# A nanobody against a leucine-rich repeat protein from Candidatus Electronema aureum

A tryptophan on a β-strand was the landmark of this site on the target, a leucine-rich repeat-containing protein from Candidatus Electronema aureum. Two tyrosines lay to one side of it, and acidic, polar and small hydrophobic residues to the other. All structures and binding outcomes here were estimated by computation, and none was measured.

Target sequence: MSKEEALRRIKEAAETGATELNLDFQKLTELPLELFQLTNLTCLALVHNHLTSLPPEIVQLTNLRELWLYGNPLTSPPIEIAYKGIKAIREYFAAAKEGTKE

Starting nanobody: QVQLVESGGGLVQAGGSLRLSCAASGRTFSLTGMGWFRQAPGKEREFVAAILLRIGSTYYADSVKGRFTISRDNAKNTVYLQMNSLKPEDTAVYYCAALVGGGDIFSPKHMDYWGQGTQVTVSS

Computed backbone of the complex, before any changes:
Amino acid sequence: MSKEEALRRIKEAAETGATELNLDFQKLTELPLELFQLTNLTCLALVHNHLTSLPPEIVQLTNLRELWLYGNPLTSPPIEIAYKGIKAIREYFAAAKEGTKE
Amino acid sequence: QVQLVESGGGLVQAGGSLRLSCAASGRTFSLTGMGWFRQAPGKEREFVAAILLRIGSTYYADSVKGRFTISRDNAKNTVYLQMNSLKPEDTAVYYCAALVGGGDIFSPKHMDYWGQGTQVTVSS
């Protein structure tokens, strides 16, 4: 299963302290919770998955500078925000957390 | 603050090969992705291939998969497009492009820097 391969890669990244993780083409419909423990990541590729949303936990990856999301059916955050990169995504979630009704 | 210079275009017979180069100079440490787009006469500029500079992932338009290969030379901030099994429909001006942020490396409108273009002509 593609989730099993994604989990294997996440475990390897945790063990090696990796700063970069490629999860392209893993058929993911959601991100495994284990991903959010990889606080050393600076680059995460998620191209061509089946994600409809990013969980707010993505902002826990505070060192993330590059987040590649092309080929996902994202509605939350809206695709135009997601394609502006991780800074715009963090701002999106910060606004939602402050109780802003959108 | 980043300049892109393409080279390697020319005239080639169908079935032949060409290798395009794109040299980046200036503040290149800020670049996150590079790629190739092409534009045939009367057509819109279209995605050909891209590479993520940190992670090394490569992506291709369906029309070139298996025939074209994008690669990079980390020491020289240069990307290459090896074009094999060329067809007349590959005839176009090929543009190198580069991106500073993440997100979408497949759309011309999201690219931050463009080269001048190099002509590739494939005769039948």

Numbering runs sequentially along each chain, without an antibody scheme. Initially, the nanobody's Thr32 (CDR1), Leu52 (CDR2) and Leu99 (CDR3) surrounded the target's Trp68. The rest of CDR2 faced the target's Glu20 to Asp24 stretch, while CDR3 reached its Tyr70 and Tyr83. In each round, a script made substitutions in the best nanobody so far, called the template, and the variant was compared with it.

## CDR2 and the CDR3 loop beside Trp68

Round 1 combined I55W, Y59F and G103L, and computed binding fell sharply. The binder's Ile55 had rested on target Glu20, Leu21, Asn22 and Cys43, Tyr59 had hydrogen-bonded to target Asp24, and Gly103 had made a backbone hydrogen bond with target Leu67. The variant could not be placed reliably. Added bulk or the missing tyrosine hydroxyl could each have contributed.

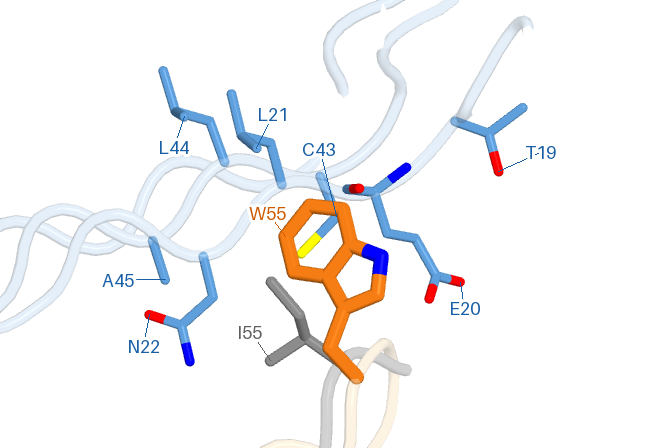
I55W overlaid on the template's pose near target Glu20, Leu21, Asn22 and Cys43, with the old side chain gray, the new one orange and target residues blue. These views use one predicted model apiece and draw its polar contacts as dashes; the text follows the consensus of the predictions, so the two can differ.

Round 2 introduced G102T in CDR3, which the calculation favored. Glycine had only grazed the target's Leu67, Trp68, Tyr83 and Gly85, whereas threonine settled against its Glu66, Leu67 and Trp68. The added packing apparently outweighed the loss of the backbone hydrogen bond from neighboring Gly103. This variant became the template.

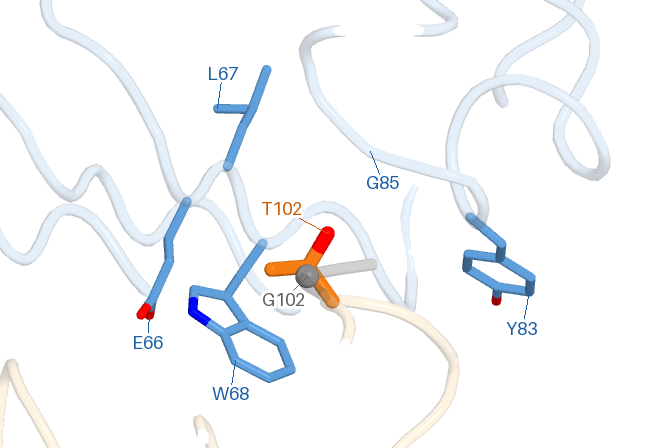
G102T beside target Glu66, Leu67 and Trp68.

In round 3, T102Y, D104F and F106Y together scored far below the template. Tyr102 reached target Gly85 but left Leu67, and the binder's Thr32 lost target Glu66. Phe104 kept the aspartate's partners, target Tyr70 and Tyr83, while Tyr106 added target His48 and the binder's Ile105 gained Tyr70. The extra aromatic surface may have come at the expense of a close central fit.

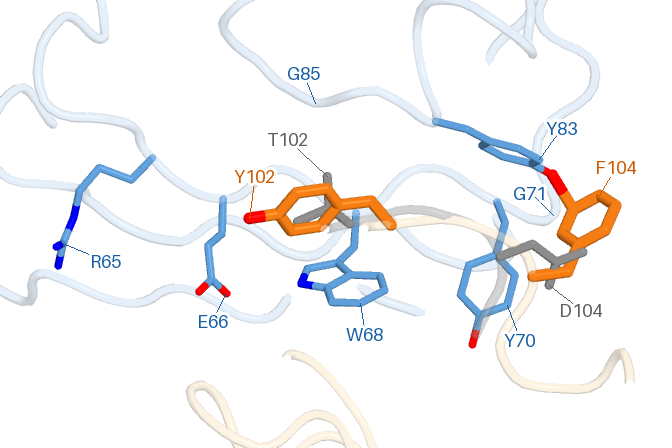
T102Y and D104F among target Glu66, Trp68, Tyr70, Tyr83 and Gly85.

Round 4, with T102I, G103F and F106K, was predicted to weaken binding greatly. Thr102 had sat against the target's Trp68 strand, Gly103 had brushed target Trp68 and Tyr83, and Phe106 had leaned on target Tyr70. No dependable complex emerged, so the individual effects stayed unresolved.

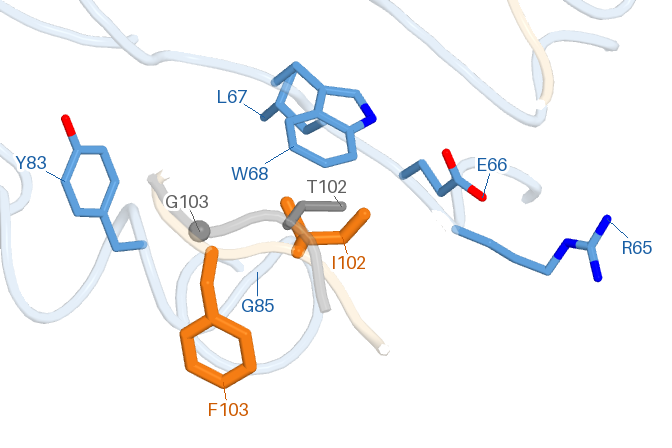
T102I and G103F near target Leu67, Trp68 and Tyr83.

## The polar contacts of CDR2

Round 5 made S57N, and computed binding went up. Serine had hydrogen-bonded to target Asn22 alone. Asparagine kept that bond, packed against the same residue and added a hydrogen bond to target Asp24. Its longer amide side chain, which can both donate and accept, seemed well suited to bridging the pair. It was carried forward.

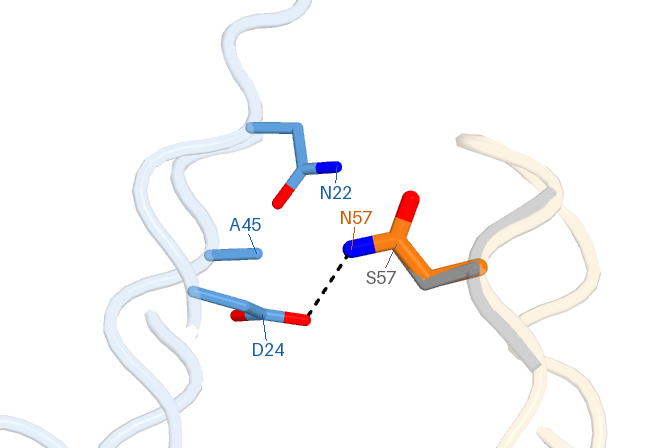
S57N facing target Asn22 and Asp24.

Round 6 brought R54S, G103A and H110Y, and came out ahead in the prediction. Arg54 had lain against target Glu20 and Glu66, forming a salt bridge with the latter, and serine replaced this with a hydrogen bond to Glu66. In CDR3, Ala103 and Tyr110 both packed on target Tyr83, which their predecessors had only skimmed. Better coverage of that ring was a plausible benefit, although no substitution was tested alone. All three entered the template.

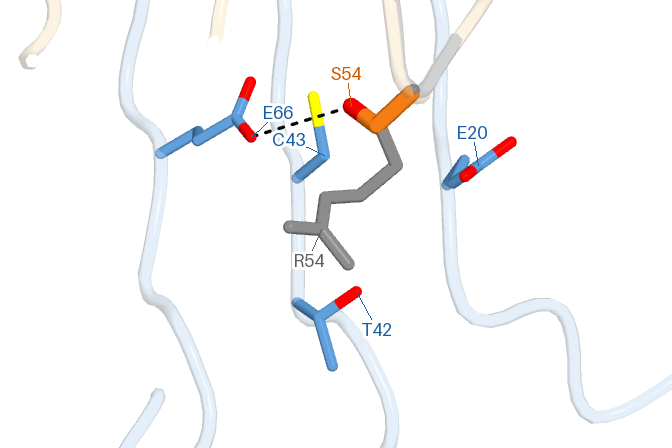
R54S near target Glu20 and Glu66.

## The Ile55 patch and the aromatic face

Round 7 tried I55V, L99Y and D104Y, which the calculation strongly disfavored. In the template, Ile55 covered the target's Glu20 to Asn22 and Cys43, Leu99 touched target Trp68, and Asp104 lay against both target tyrosines. With all three contact points altered, the variant had no trustworthy pose from which to single out a cause.

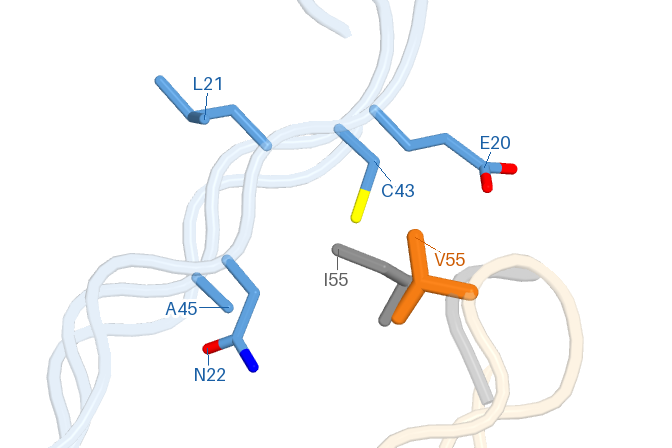
I55V overlaid on the template's pose at target Glu20, Leu21, Asn22 and Cys43.

In round 8, S54P, F106Y and Y110R came out far behind in the prediction. Proline, which has no hydroxyl, lost the serine's hydrogen bond to target Glu66. Tyr106 held target Tyr70 but gave up Val47, which Phe106 had by then also been touching. Arg110 stayed on target Tyr83 and gained a salt bridge to Glu80, but this did not rescue the combination.

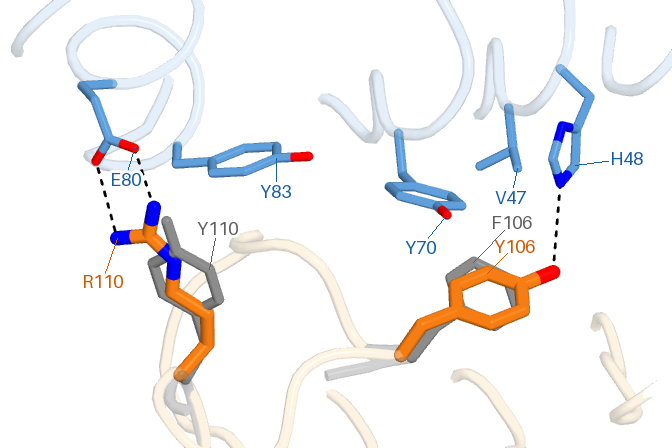
F106Y and Y110R with target Val47, Tyr70, Glu80 and Tyr83.

Round 9 tested I55K alone, and computed binding dropped steeply. The isoleucine's packing on the target's Glu20 to Asn22 and Cys43 gave way to an uncertain pose. Although target Glu20 offered an opposite charge, this patch appeared to prefer a compact hydrocarbon to a long, charged chain.

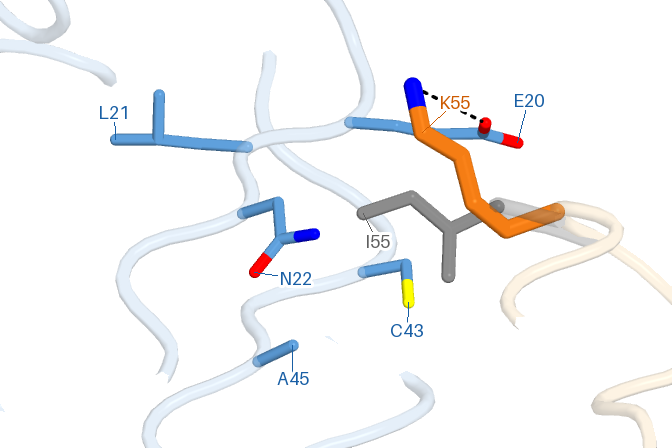
I55K beside target Glu20, Leu21, Asn22 and Cys43.

Round 10 grouped L52K, N57D and T102E, and scored well below the template. Leu52 had packed on target Trp68, Asn57 had bridged target Asn22 and Asp24, and Thr102 by this stage also hydrogen-bonded to the backbone of target Leu67. No convincing pose was found. The new carboxylates may have been repelled by the target's Asp24 and Glu66.

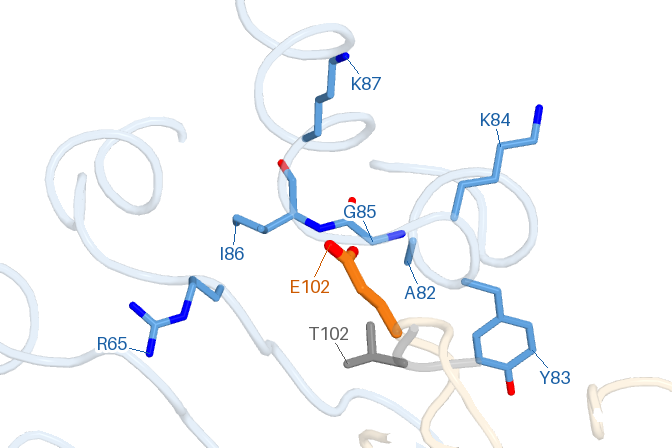
T102E overlaid on the template's pose near target Arg65, Tyr83, Lys84 and Gly85.

Round 11's I55D was predicted to weaken binding severely. The complex was too uncertain to show what replaced the isoleucine's contacts. Aspartate would have brought a negative charge next to target Glu20 and removed hydrophobic cover from Leu21 and Cys43. Together with the lysine result, this suggested that neither charge suited the position.

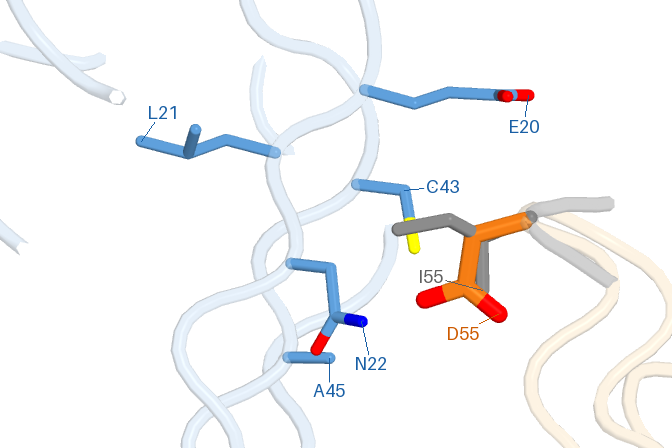
I55D overlaid on the template's pose at target Glu20, Leu21, Asn22 and Cys43.

Round 12 combined I55T, T102N and F106Y, and was heavily disfavored by the calculation. The original side chains had packed on the target's Cys43 patch, Trp68 strand and Val47/Tyr70 pair, respectively. Each replacement was more polar, which may have eroded that packing, but the variant gave no reliable pose to confirm it.

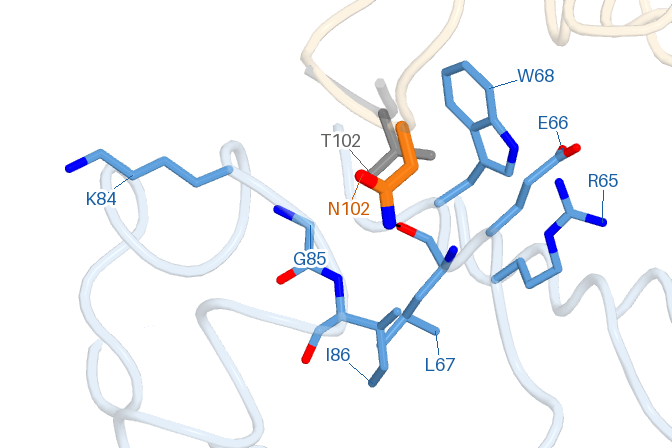
T102N near target Glu66, Leu67 and Trp68.

## The CDR3 rim and the CDR2 side chains

Round 13 placed G101Y in CDR3, and computed binding went down. Glycine had lightly touched target Trp68, while tyrosine lay against target Lys84. The new contact did not explain the decline, though the loop may have needed glycine's flexibility.

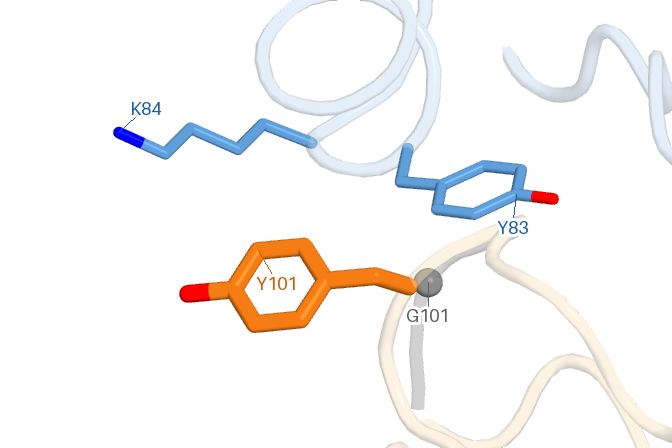
G101Y near target Tyr83 and Lys84.

Round 14 isolated I55V, which scored below the template. Valine retained target Glu20, Asn22 and Cys43 but no longer reached Leu21. It shares isoleucine's branching and hydrophobic character, so the one missing carbon probably mattered for filling the patch. The setback was milder than with lysine or aspartate.

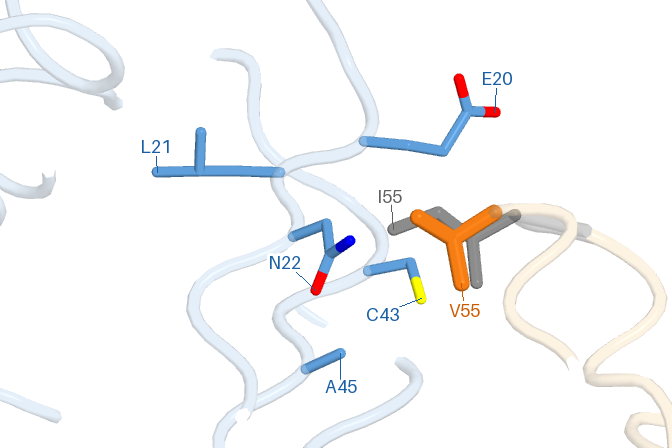
I55V against target Glu20, Leu21, Asn22 and Cys43.

With Y59M in round 15, computed binding fell a long way. Tyr59 had hydrogen-bonded to target Asp24 and packed on Asp24, Phe25 and Val47, whereas methionine held no lasting contact. The binder's Phe106 also traded target Val47 for His48. A flexible, nonpolar chain seemingly could not replace a rigid ring tipped with a hydrogen-bond donor.

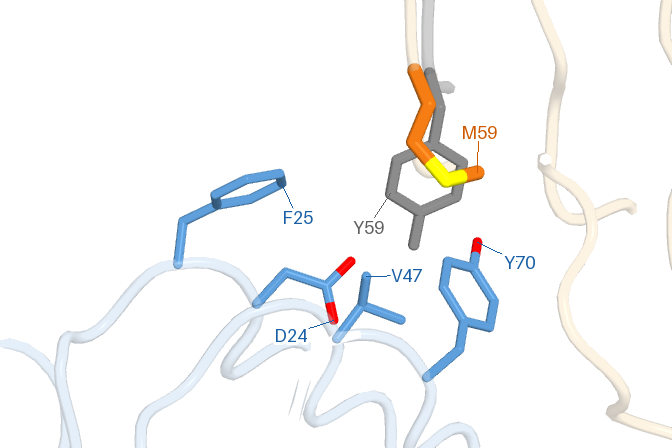
Y59M near target Asp24, Phe25 and Val47.

Round 16 made L52G and finished far behind in the prediction. Leucine had packed on target Trp68, but glycine scarcely met it, and the nanobody shifted. Its Thr32 lost Trp68, Ile55 lost target Leu21, and Asn57 lost its hydrogen bond to target Asn22. New contacts from Ser54 to target Cys43 and Tyr110 to target Lys84 did not compensate. Leu52 therefore appeared to help seat the whole binder.

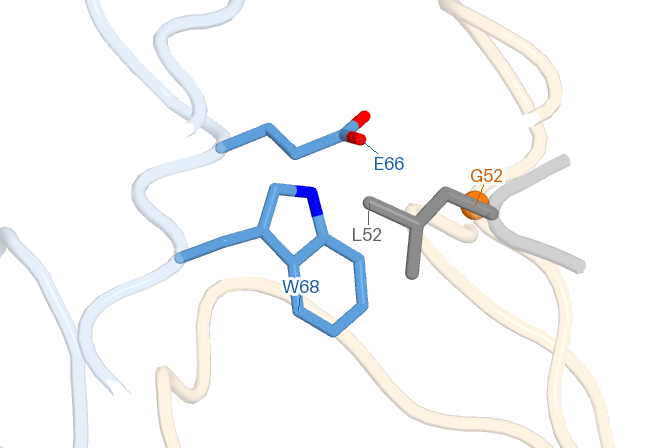
L52G beside target Glu66 and Trp68.

## Around Glu66 and Tyr83

Round 17, comprising S54I, A103G and F106R, was disfavored by the calculation. Ile54 packed on target Glu20 in place of the serine's hydrogen bond to Glu66. Gly103 loosened the contact with target Tyr83, and Arg106 kept target Tyr70 but lost Val47. Each position gave something up, and the cost could not be apportioned.

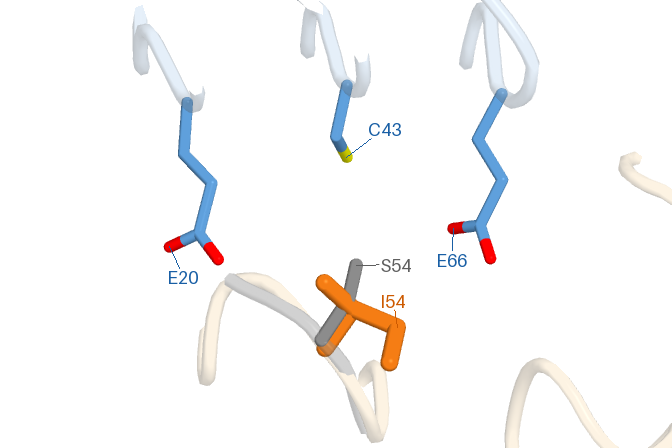
S54I near target Glu20, Cys43 and Glu66.

In round 18, G101D, A103L and D104S were predicted to weaken binding substantially. Asp101 hovered near target Arg65 and Glu66 instead of Trp68, and Leu103 moved from target Tyr83 to Lys84. Ser104 exchanged packing on the target tyrosines for Trp68 and hydrogen bonds to the backbone of target Ala82 and Tyr83. The binder's Ile105 and Phe106 gained aromatic contacts too. However, Thr102 lost its hydrogen bond to target Leu67, and Asn57 and Tyr59 lost packing on target Asn22 and Phe25, respectively. The rearranged CDR3 seemed to gain contacts at the expense of established ones.

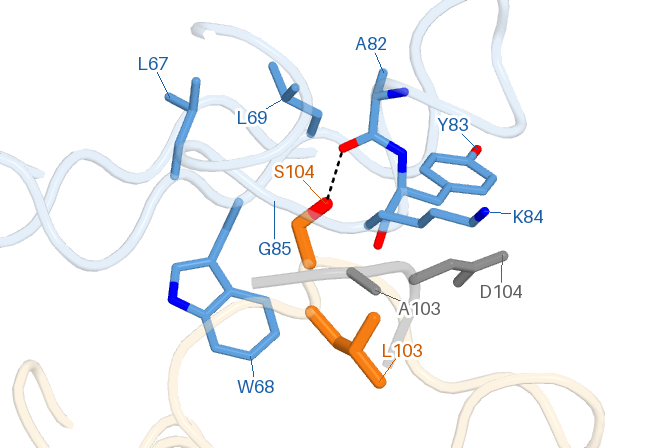
D104S and A103L near target Trp68, Ala82, Tyr83 and Lys84, with the old binder overlaid on the new pose.

Round 19 tested T102I alone, and it scored far below the template. Isoleucine still packed on target Glu66 and Trp68, but lost both the packing and the backbone hydrogen bond with target Leu67. Since both residues are β-branched, threonine's smaller size and hydroxyl were the likely distinction.

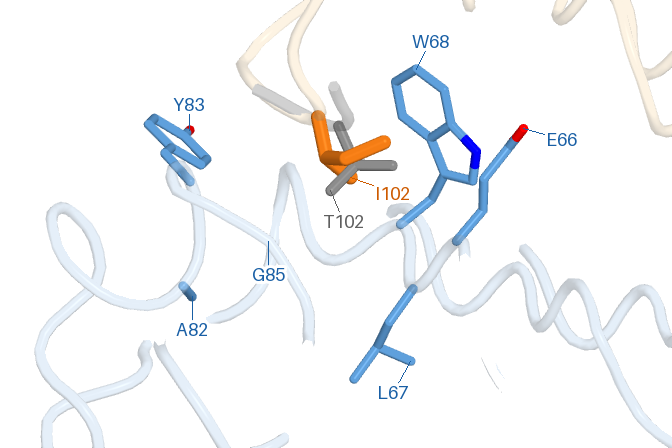
T102I beside target Glu66, Leu67 and Trp68.

## The assembled interface

The best design overall was the template from round 6, carrying R54S, S57N, G102T, G103A and H110Y. It scored far above the starting nanobody, with a confidently predicted interface.

Final nanobody: QVQLVESGGGLVQAGGSLRLSCAASGRTFSLTGMGWFRQAPGKEREFVAAILLSIGNTYYADSVKGRFTISRDNAKNTVYLQMNSLKPEDTAVYYCAALVGTADIFSPKYMDYWGQGTQVTVSS

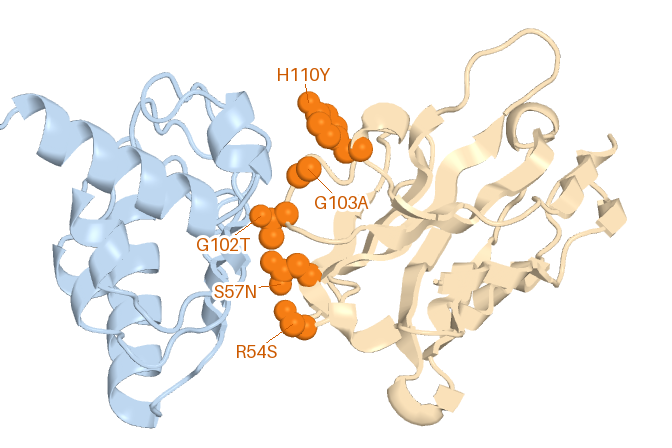
The final complex, with the target pale blue, the binder pale orange and side chains that differ from the start shown as orange spheres.

The predictions favored a binder that cradled the target's Trp68 with modest side chains. Leu52 supplied hydrophobic support, accompanied by Thr32 and Leu99, while Thr102 offered a small hydroxyl-bearing side chain to the backbone of target Leu67. In CDR2, they favored isoleucine at 55 to fill the patch around target Leu21 and Cys43, an amide at 57 to bridge target Asn22 and Asp24, and tyrosine at 59 to combine ring packing with a hydrogen bond to Asp24.

The evidence was less direct for the binder's Ser54 on target Glu66, Ala103 and Tyr110 on target Tyr83, Asp104 on both target tyrosines, and Phe106 on target Val47 and Tyr70, since these positions changed only in combinations. The calculations argued against charge or a shorter side chain at 55, removing the side chain at 52, methionine at 59, a bulky ring at 101 and a larger hydrophobe at 102. New contacts at the rim were not favored when they came with losses in this core.